Target, the class F sortase of Cutibacterium acnes: MPRSDDRVWVSVPAVGIDAPVTGTLHRSRGMWWPPSKSLGVSATGARLEATTGTTMLAGHVWEGTTAGVLYKLHDAQPGMAIGVTASHGTVSRFVVTDVRQVPSDRLPSWVWGAVSGPRCLVIVTCAGQPTDGAGPRHWSHNLIVTARQMH

Starting nanobody, numbered sequentially along its chain: QVQLVESGGGLAKPGGSLRLSCVATGTSSRIIYGGWYRQAPGKDRELVAEIFRDGLTNYADSVKGRFTISRDDAKNAVYLQMSDLKSEDTAVYYCNILLLPRRDRVPAAADYWGQGTRVTVSS

All structures and effects on binding described here were predicted by computation, and none was measured in a laboratory.

## Step 1: F52I/D104N

Binder Phe52, in CDR2, rested against target Ala81 and Val95, while Asp104, in CDR3, only grazed target Arg100. Against the target, F52I/D104N made for a far worse predicted binder, and the starting design remained the baseline. No reliable pose emerged. Losing the aromatic ring seemed the likelier cause, although neither substitution was tested alone.

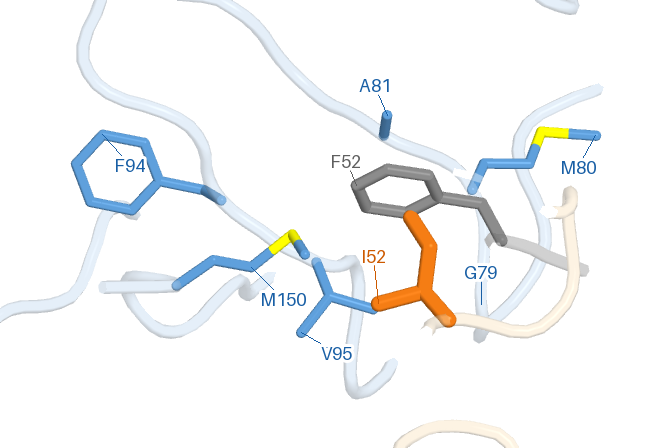
F52I is shown near target Ala81 and Val95, with the old side chain gray, the new one orange and target residues blue. In every panel, a dashed line is a polar contact in that particular model; the text follows the consensus of the predictions, so the two can differ.

## Step 2: L98Q/P107N

In CDR3, Leu98 touched target Val95, and Pro107 lay against target Trp110 and Thr146 while its backbone hydrogen-bonded to target Thr97. The predicted consequence of L98Q/P107N was much weaker binding, so the pair was dropped. The variant could not be placed with confidence, perhaps because polar amides were poor replacements for two nonpolar contacts.

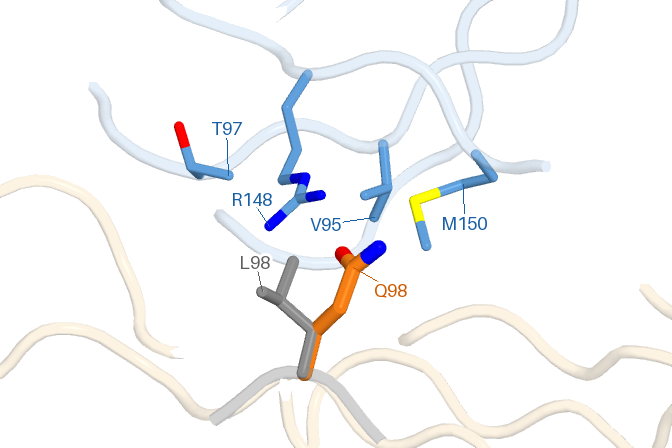
L98Q is overlaid on the earlier pose, near target Val95, Arg148 and Met150.

## Step 3: Y33F/F52I

Tyr33, in CDR1, contacted target Met150, and binder Phe52 covered target Ala81 and Val95. Y33F/F52I, when placed in the baseline, shifted predicted binding very unfavorably and was discarded. No dependable complex resulted. A second loss involving F52I cast suspicion on isoleucine, but the missing hydroxyl at 33 could also have mattered.

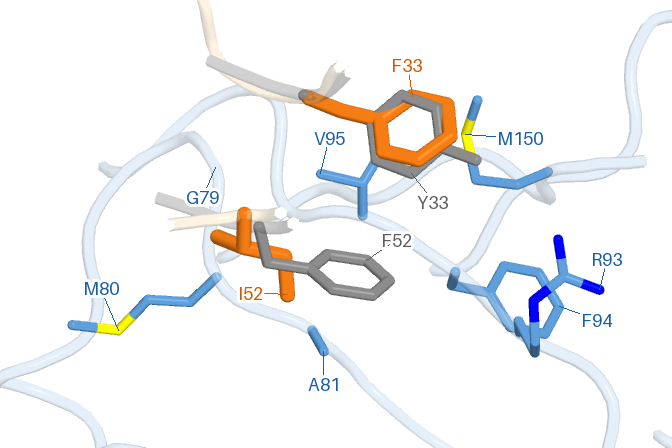
Y33F/F52I is overlaid on the earlier pose, near target Ala81, Val95 and Met150.

## Step 4: F52V/L98D

Binder Phe52 and Leu98 both leaned on target Val95. Here F52V/L98D sharply lowered computed binding, and the baseline stood. The pose was uncertain, but shrinking one side chain and charging the other plausibly stripped that valine of its hydrophobic cover.

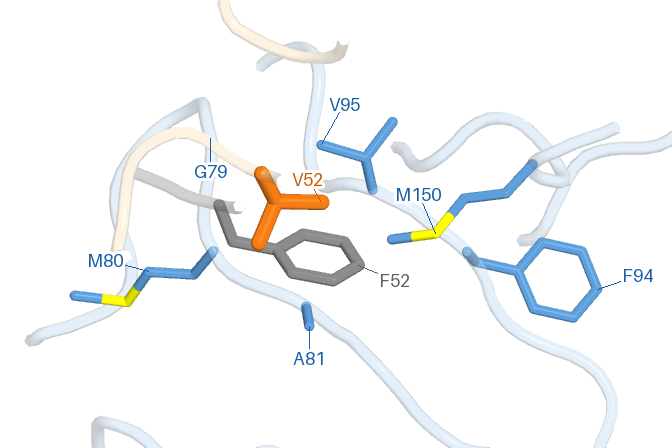
F52V is shown beside target Ala81, Val95 and Met150.

## Step 5: Y33L/D104N

Binder Tyr33 met target Met150, whereas binder Asp104 scarcely reached target Arg100. Introducing Y33L/D104N was predicted to lower binding greatly, and neither substitution was kept. There was no trustworthy pose to inspect. Leucine lacks tyrosine's flat ring and hydroxyl, which offered one explanation, though D104N was not ruled out.

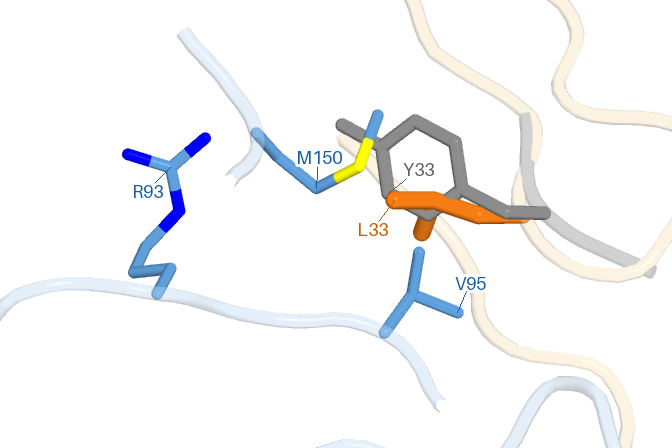
Y33L is overlaid on the earlier pose, near target Arg93, Val95 and Met150.

## Step 6: Y33F/N96S

Binder Tyr33 sat against target Met150, and Asn96, in CDR3, brushed target Met150 and His151. Y33F/N96S made for a much poorer binder in the prediction and was set aside. No convincing pose was found. Since both substitutions were conservative, this region appeared sensitive to small changes in polar groups.

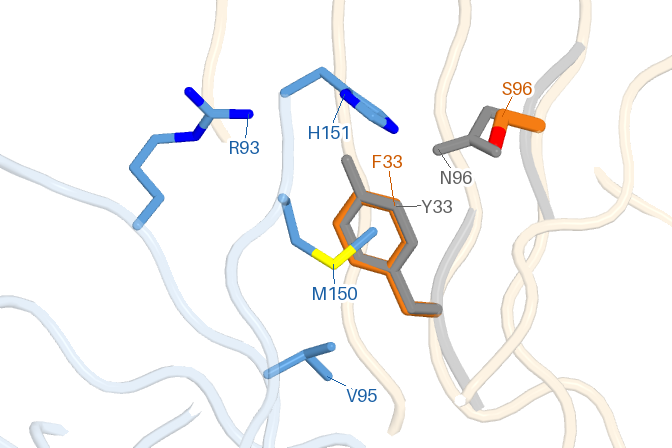
Y33F/N96S is overlaid on the earlier pose, near target Met150 and His151.

## Step 7: F52Y

F52Y added a hydroxyl to the binder ring lying on target Ala81 and Val95. Predicted binding improved as a consequence, and this variant became the baseline.

Tyr52 kept both contacts. Binder Asp54 gained contact with target Met80, and binder Ile32 exchanged target Gly79 for Thr97. Tyrosine probably preserved the aromatic fit while slightly reseating the loops, although no new hydrogen bond explained the gain.

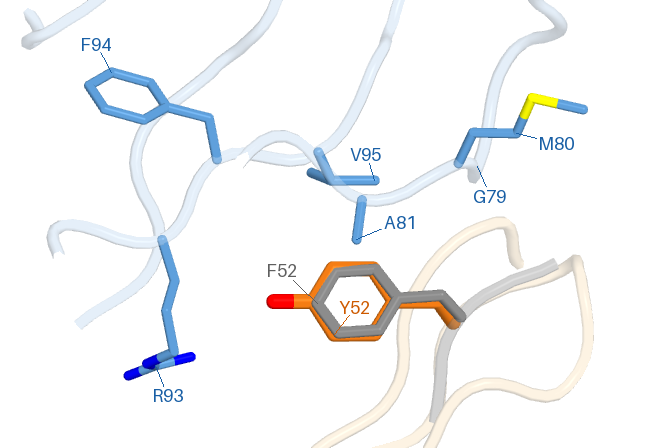
F52Y is shown beside target Ala81, Arg93 and Val95.

## Step 8: V106P/A110P

In CDR3, Val106 touched target Trp110, and Ala110 lay at the fringe of target Arg148. Placed in the baseline, V106P/A110P shifted modelled binding very favorably, and both prolines were carried forward.

Pro106 reached target Arg100 and Thr146 as well as Trp110, while Pro110 stayed peripheral. Binder Pro107 traded target Asp98 for Cys120, binder Leu98 gained target Arg148, and binder Ile32 returned from target Thr97 to Gly79. Proline restricts backbone motion, so the pair may have held CDR3 in a complementary shape. Their separate contributions remained unknown.

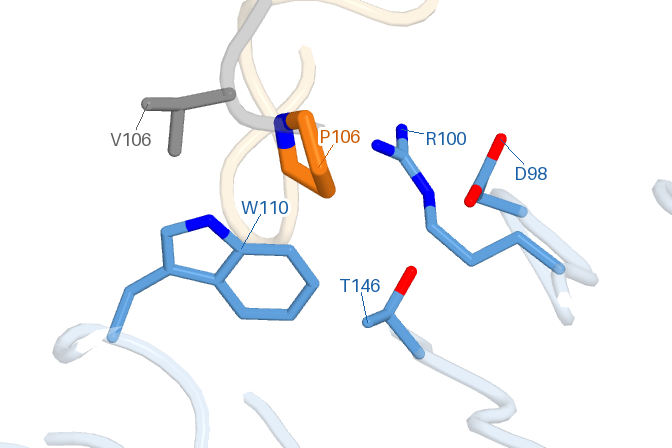
V106P is shown beside target Arg100, Trp110 and Thr146.

## Step 9: L98K

Binder Leu98 now lay against target Val95 and Arg148. Here L98K lowered predicted binding steeply and was rejected. The complex had no reliable pose. Lysine might have been repelled by target Arg148, but a preference for a nonpolar side chain would also fit the earlier glutamine and aspartate variants.

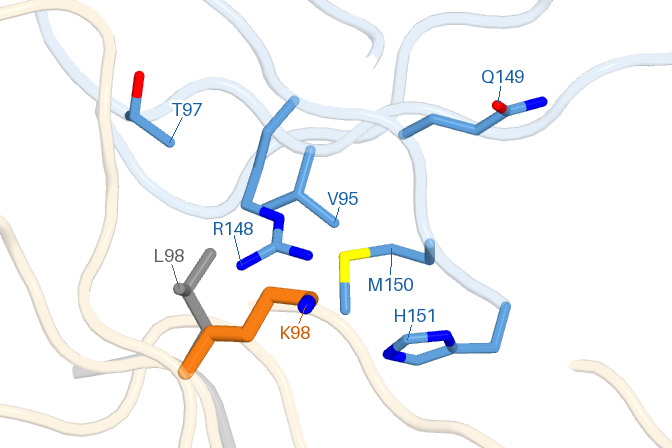
L98K is overlaid on the earlier pose, near target Val95, Arg148 and Met150.

## Step 10: R103G/A108I

In CDR3, Arg103 skimmed target Arg100, and Ala108 rested on target Pro118. Introducing R103G/A108I lowered expected binding, so the baseline was retained.

Ile108 still met target Pro118, and binder Asp54 gained a hydrogen bond to the backbone of target Ala81. However, binder Arg53 lost its bond to target Pro78, and binder Pro107 slipped from target Cys120 to Asp98. Glycine's flexibility or isoleucine's bulk may have disturbed the loop.

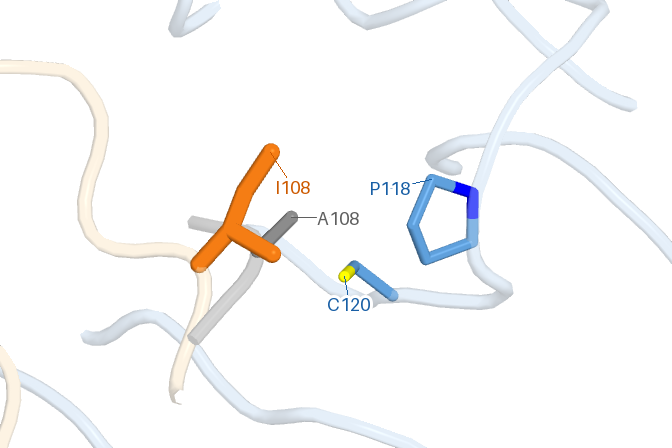
A108I is shown beside target Pro118 and Cys120.

## Step 11: Y52I/N58E

In CDR2, Tyr52 covered target Ala81 and Val95, and Asn58 made only glancing contact with target Arg93. Y52I/N58E made for a far weaker predicted binder and was not adopted. No pose could be trusted. Any attraction between glutamate and the arginine apparently failed to offset the damage, which probably came from losing the ring.

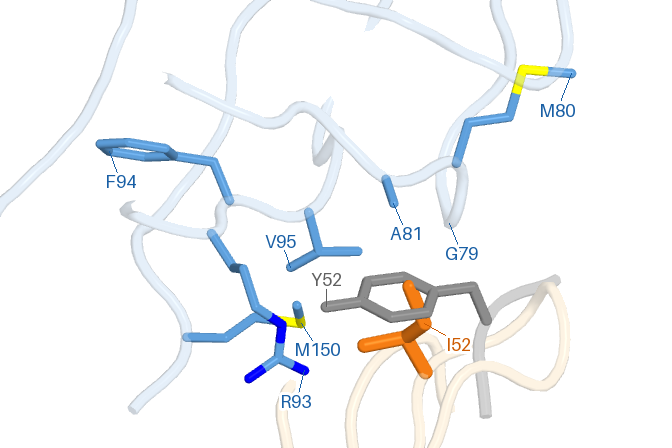
Y52I is shown beside target Ala81, Arg93 and Val95.

## Step 12: Y52V

Y52V changed only the binder ring over target Ala81 and Val95. Its computed consequence was a large loss of binding, so tyrosine stayed. Although the pose was unresolved, this step isolated position 52 and suggested that a short, branched side chain could not replace a broad aromatic face.

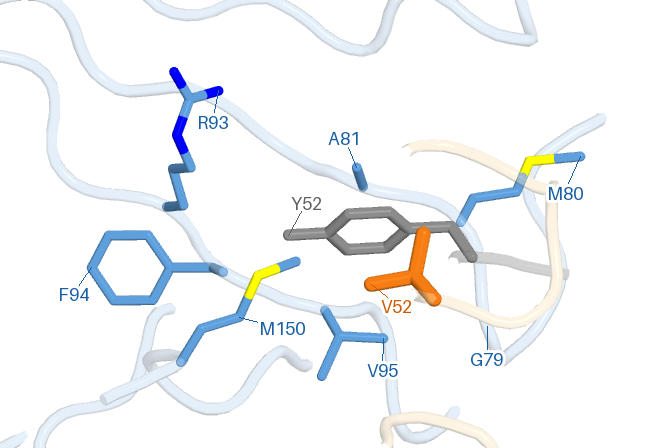
Y52V is shown beside target Gly79, Ala81 and Val95.

## Step 13: Y33I/L100I

Binder Tyr33 contacted target Val95 and Met150, and Leu100, in CDR3, contacted target Pro78. Y33I/L100I, once in the baseline, shifted predicted binding strongly for the worse and was abandoned. The variant found no secure placement. Both new residues were hydrophobic, so shape or the lost hydroxyl likely mattered.

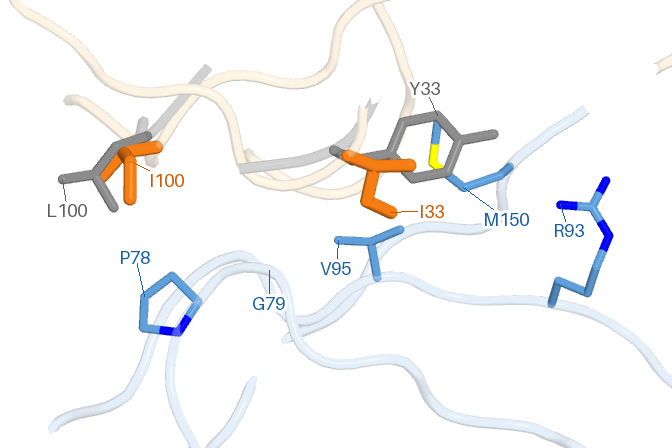
Y33I/L100I is overlaid on the earlier pose, near target Pro78, Val95 and Met150.

## Step 14: R53L/L56T

In CDR2, Arg53 hydrogen-bonded to the backbone of target Pro78 and paired backbone to backbone with target Gly79. Binder Leu56 hardly touched target Ala81. Here R53L/L56T raised predicted binding, and both substitutions joined the baseline.

Leu53 kept the Gly79 bond but lost the one to Pro78, and Thr56 settled against Ala81. Binder Asp54 gained hydrogen bonds to the backbones of target Gly79 and Ala81, while binder Leu98 left target Val95 and Arg148. Closer pairing of CDR2 with the target strand may have outweighed the losses, though neither substitution could be credited alone.

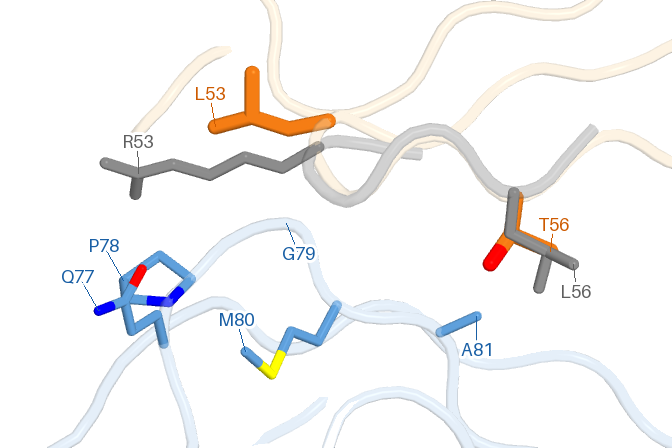
R53L/L56T is shown beside target Pro78, Gly79 and Ala81.

## Step 15: D54N/L98F

Besides making those hydrogen bonds, binder Asp54 touched target Ala14 and Met80, while binder Leu98 touched target Met150. Introducing D54N/L98F was predicted to lower binding severely, and the baseline held.

Phe98 reached target Arg148, Met150 and His151, but Asn54 kept only faint contacts, and binder Leu53 lost its backbone bond to target Gly79. Either the amide or the bulkier ring could have loosened CDR2 from the strand.

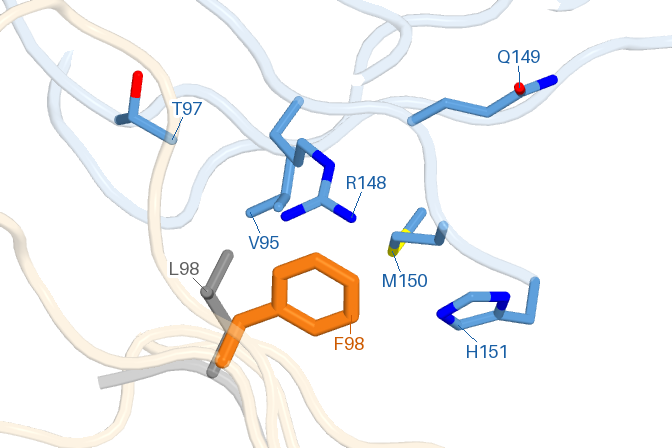
L98F is shown beside target Arg148, Met150 and His151.

## Step 16: E50P/Y52W

In CDR2, Glu50 formed a salt bridge with target Arg93, and Tyr52 lay over target Ala81 and Val95. E50P/Y52W made for a far worse modelled binder and was dropped. No credible pose remained. Proline removed the charge and may have distorted the backbone, while tryptophan may have been too large.

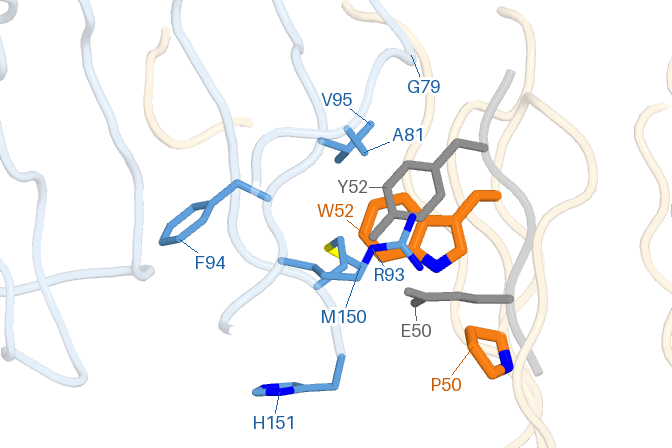
E50P/Y52W is shown beside target Ala81, Arg93 and Val95.

## Step 17: D111W

Asp111, in CDR3, made a salt bridge with target Arg148 and a hydrogen bond to target His151. With D111W, predicted binding worsened greatly, so aspartate was kept.

Trp111 lay along target Arg148, Gln149 and Met150 and hydrogen-bonded to the Gln149 backbone. The salt bridge was gone, however, and binder Tyr52 lost target Val95. The added packing apparently could not replace the charge pair.

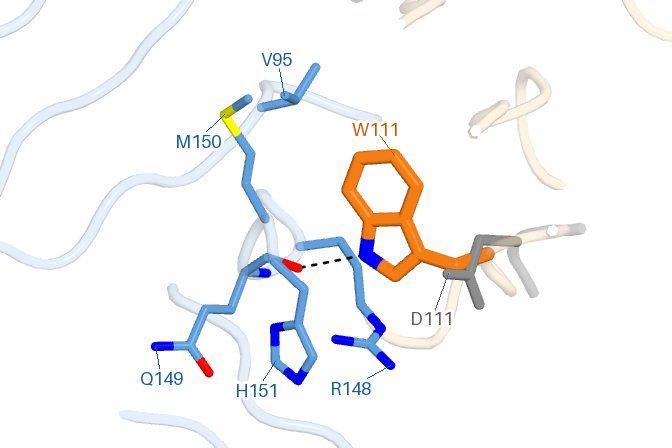
D111W is shown beside target Arg148, Gln149 and His151.

## What the predictions favored

The best design carried F52Y/R53L/L56T/V106P/A110P and was predicted to bind far better than the starting nanobody.

Its sequence was: QVQLVESGGGLAKPGGSLRLSCVATGTSSRIIYGGWYRQAPGKDRELVAEIYLDGTTNYADSVKGRFTISRDDAKNAVYLQMSDLKSEDTAVYYCNILLLPRRDRPPAAPDYWGQGTRVTVSS

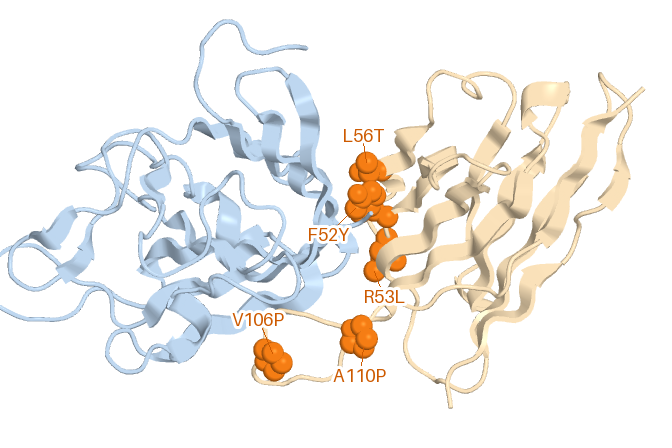
The final complex is shown with the target pale blue, the binder pale orange and the substituted side chains as orange spheres.

The predictions favored an aromatic ring at binder position 52 over target Ala81 and Val95, with tyrosine better than phenylalanine. They also favored keeping binder Tyr33 and the nonpolar Leu98 against target Met150, although Tyr33 was never changed alone. Along target Gly79 to Ala81, the preferred CDR2 had Leu53, Asp54 and Thr56 and hydrogen-bonded to the target backbone. The preferred CDR3 was rich in proline, with Pro107 against target Trp110, Cys120, Val122 and Thr146. Acidic binder residues Glu50 and Asp111 matched target Arg93 and Arg148, respectively.

The clearest things to avoid in the binder, each tested singly, were valine at 52, lysine at 98 and tryptophan at 111. Paired substitutions also argued, less directly, against isoleucine or tryptophan at 52, polar or bulkier residues at 98, and replacing Tyr33, Glu50, Asp54 or Pro107.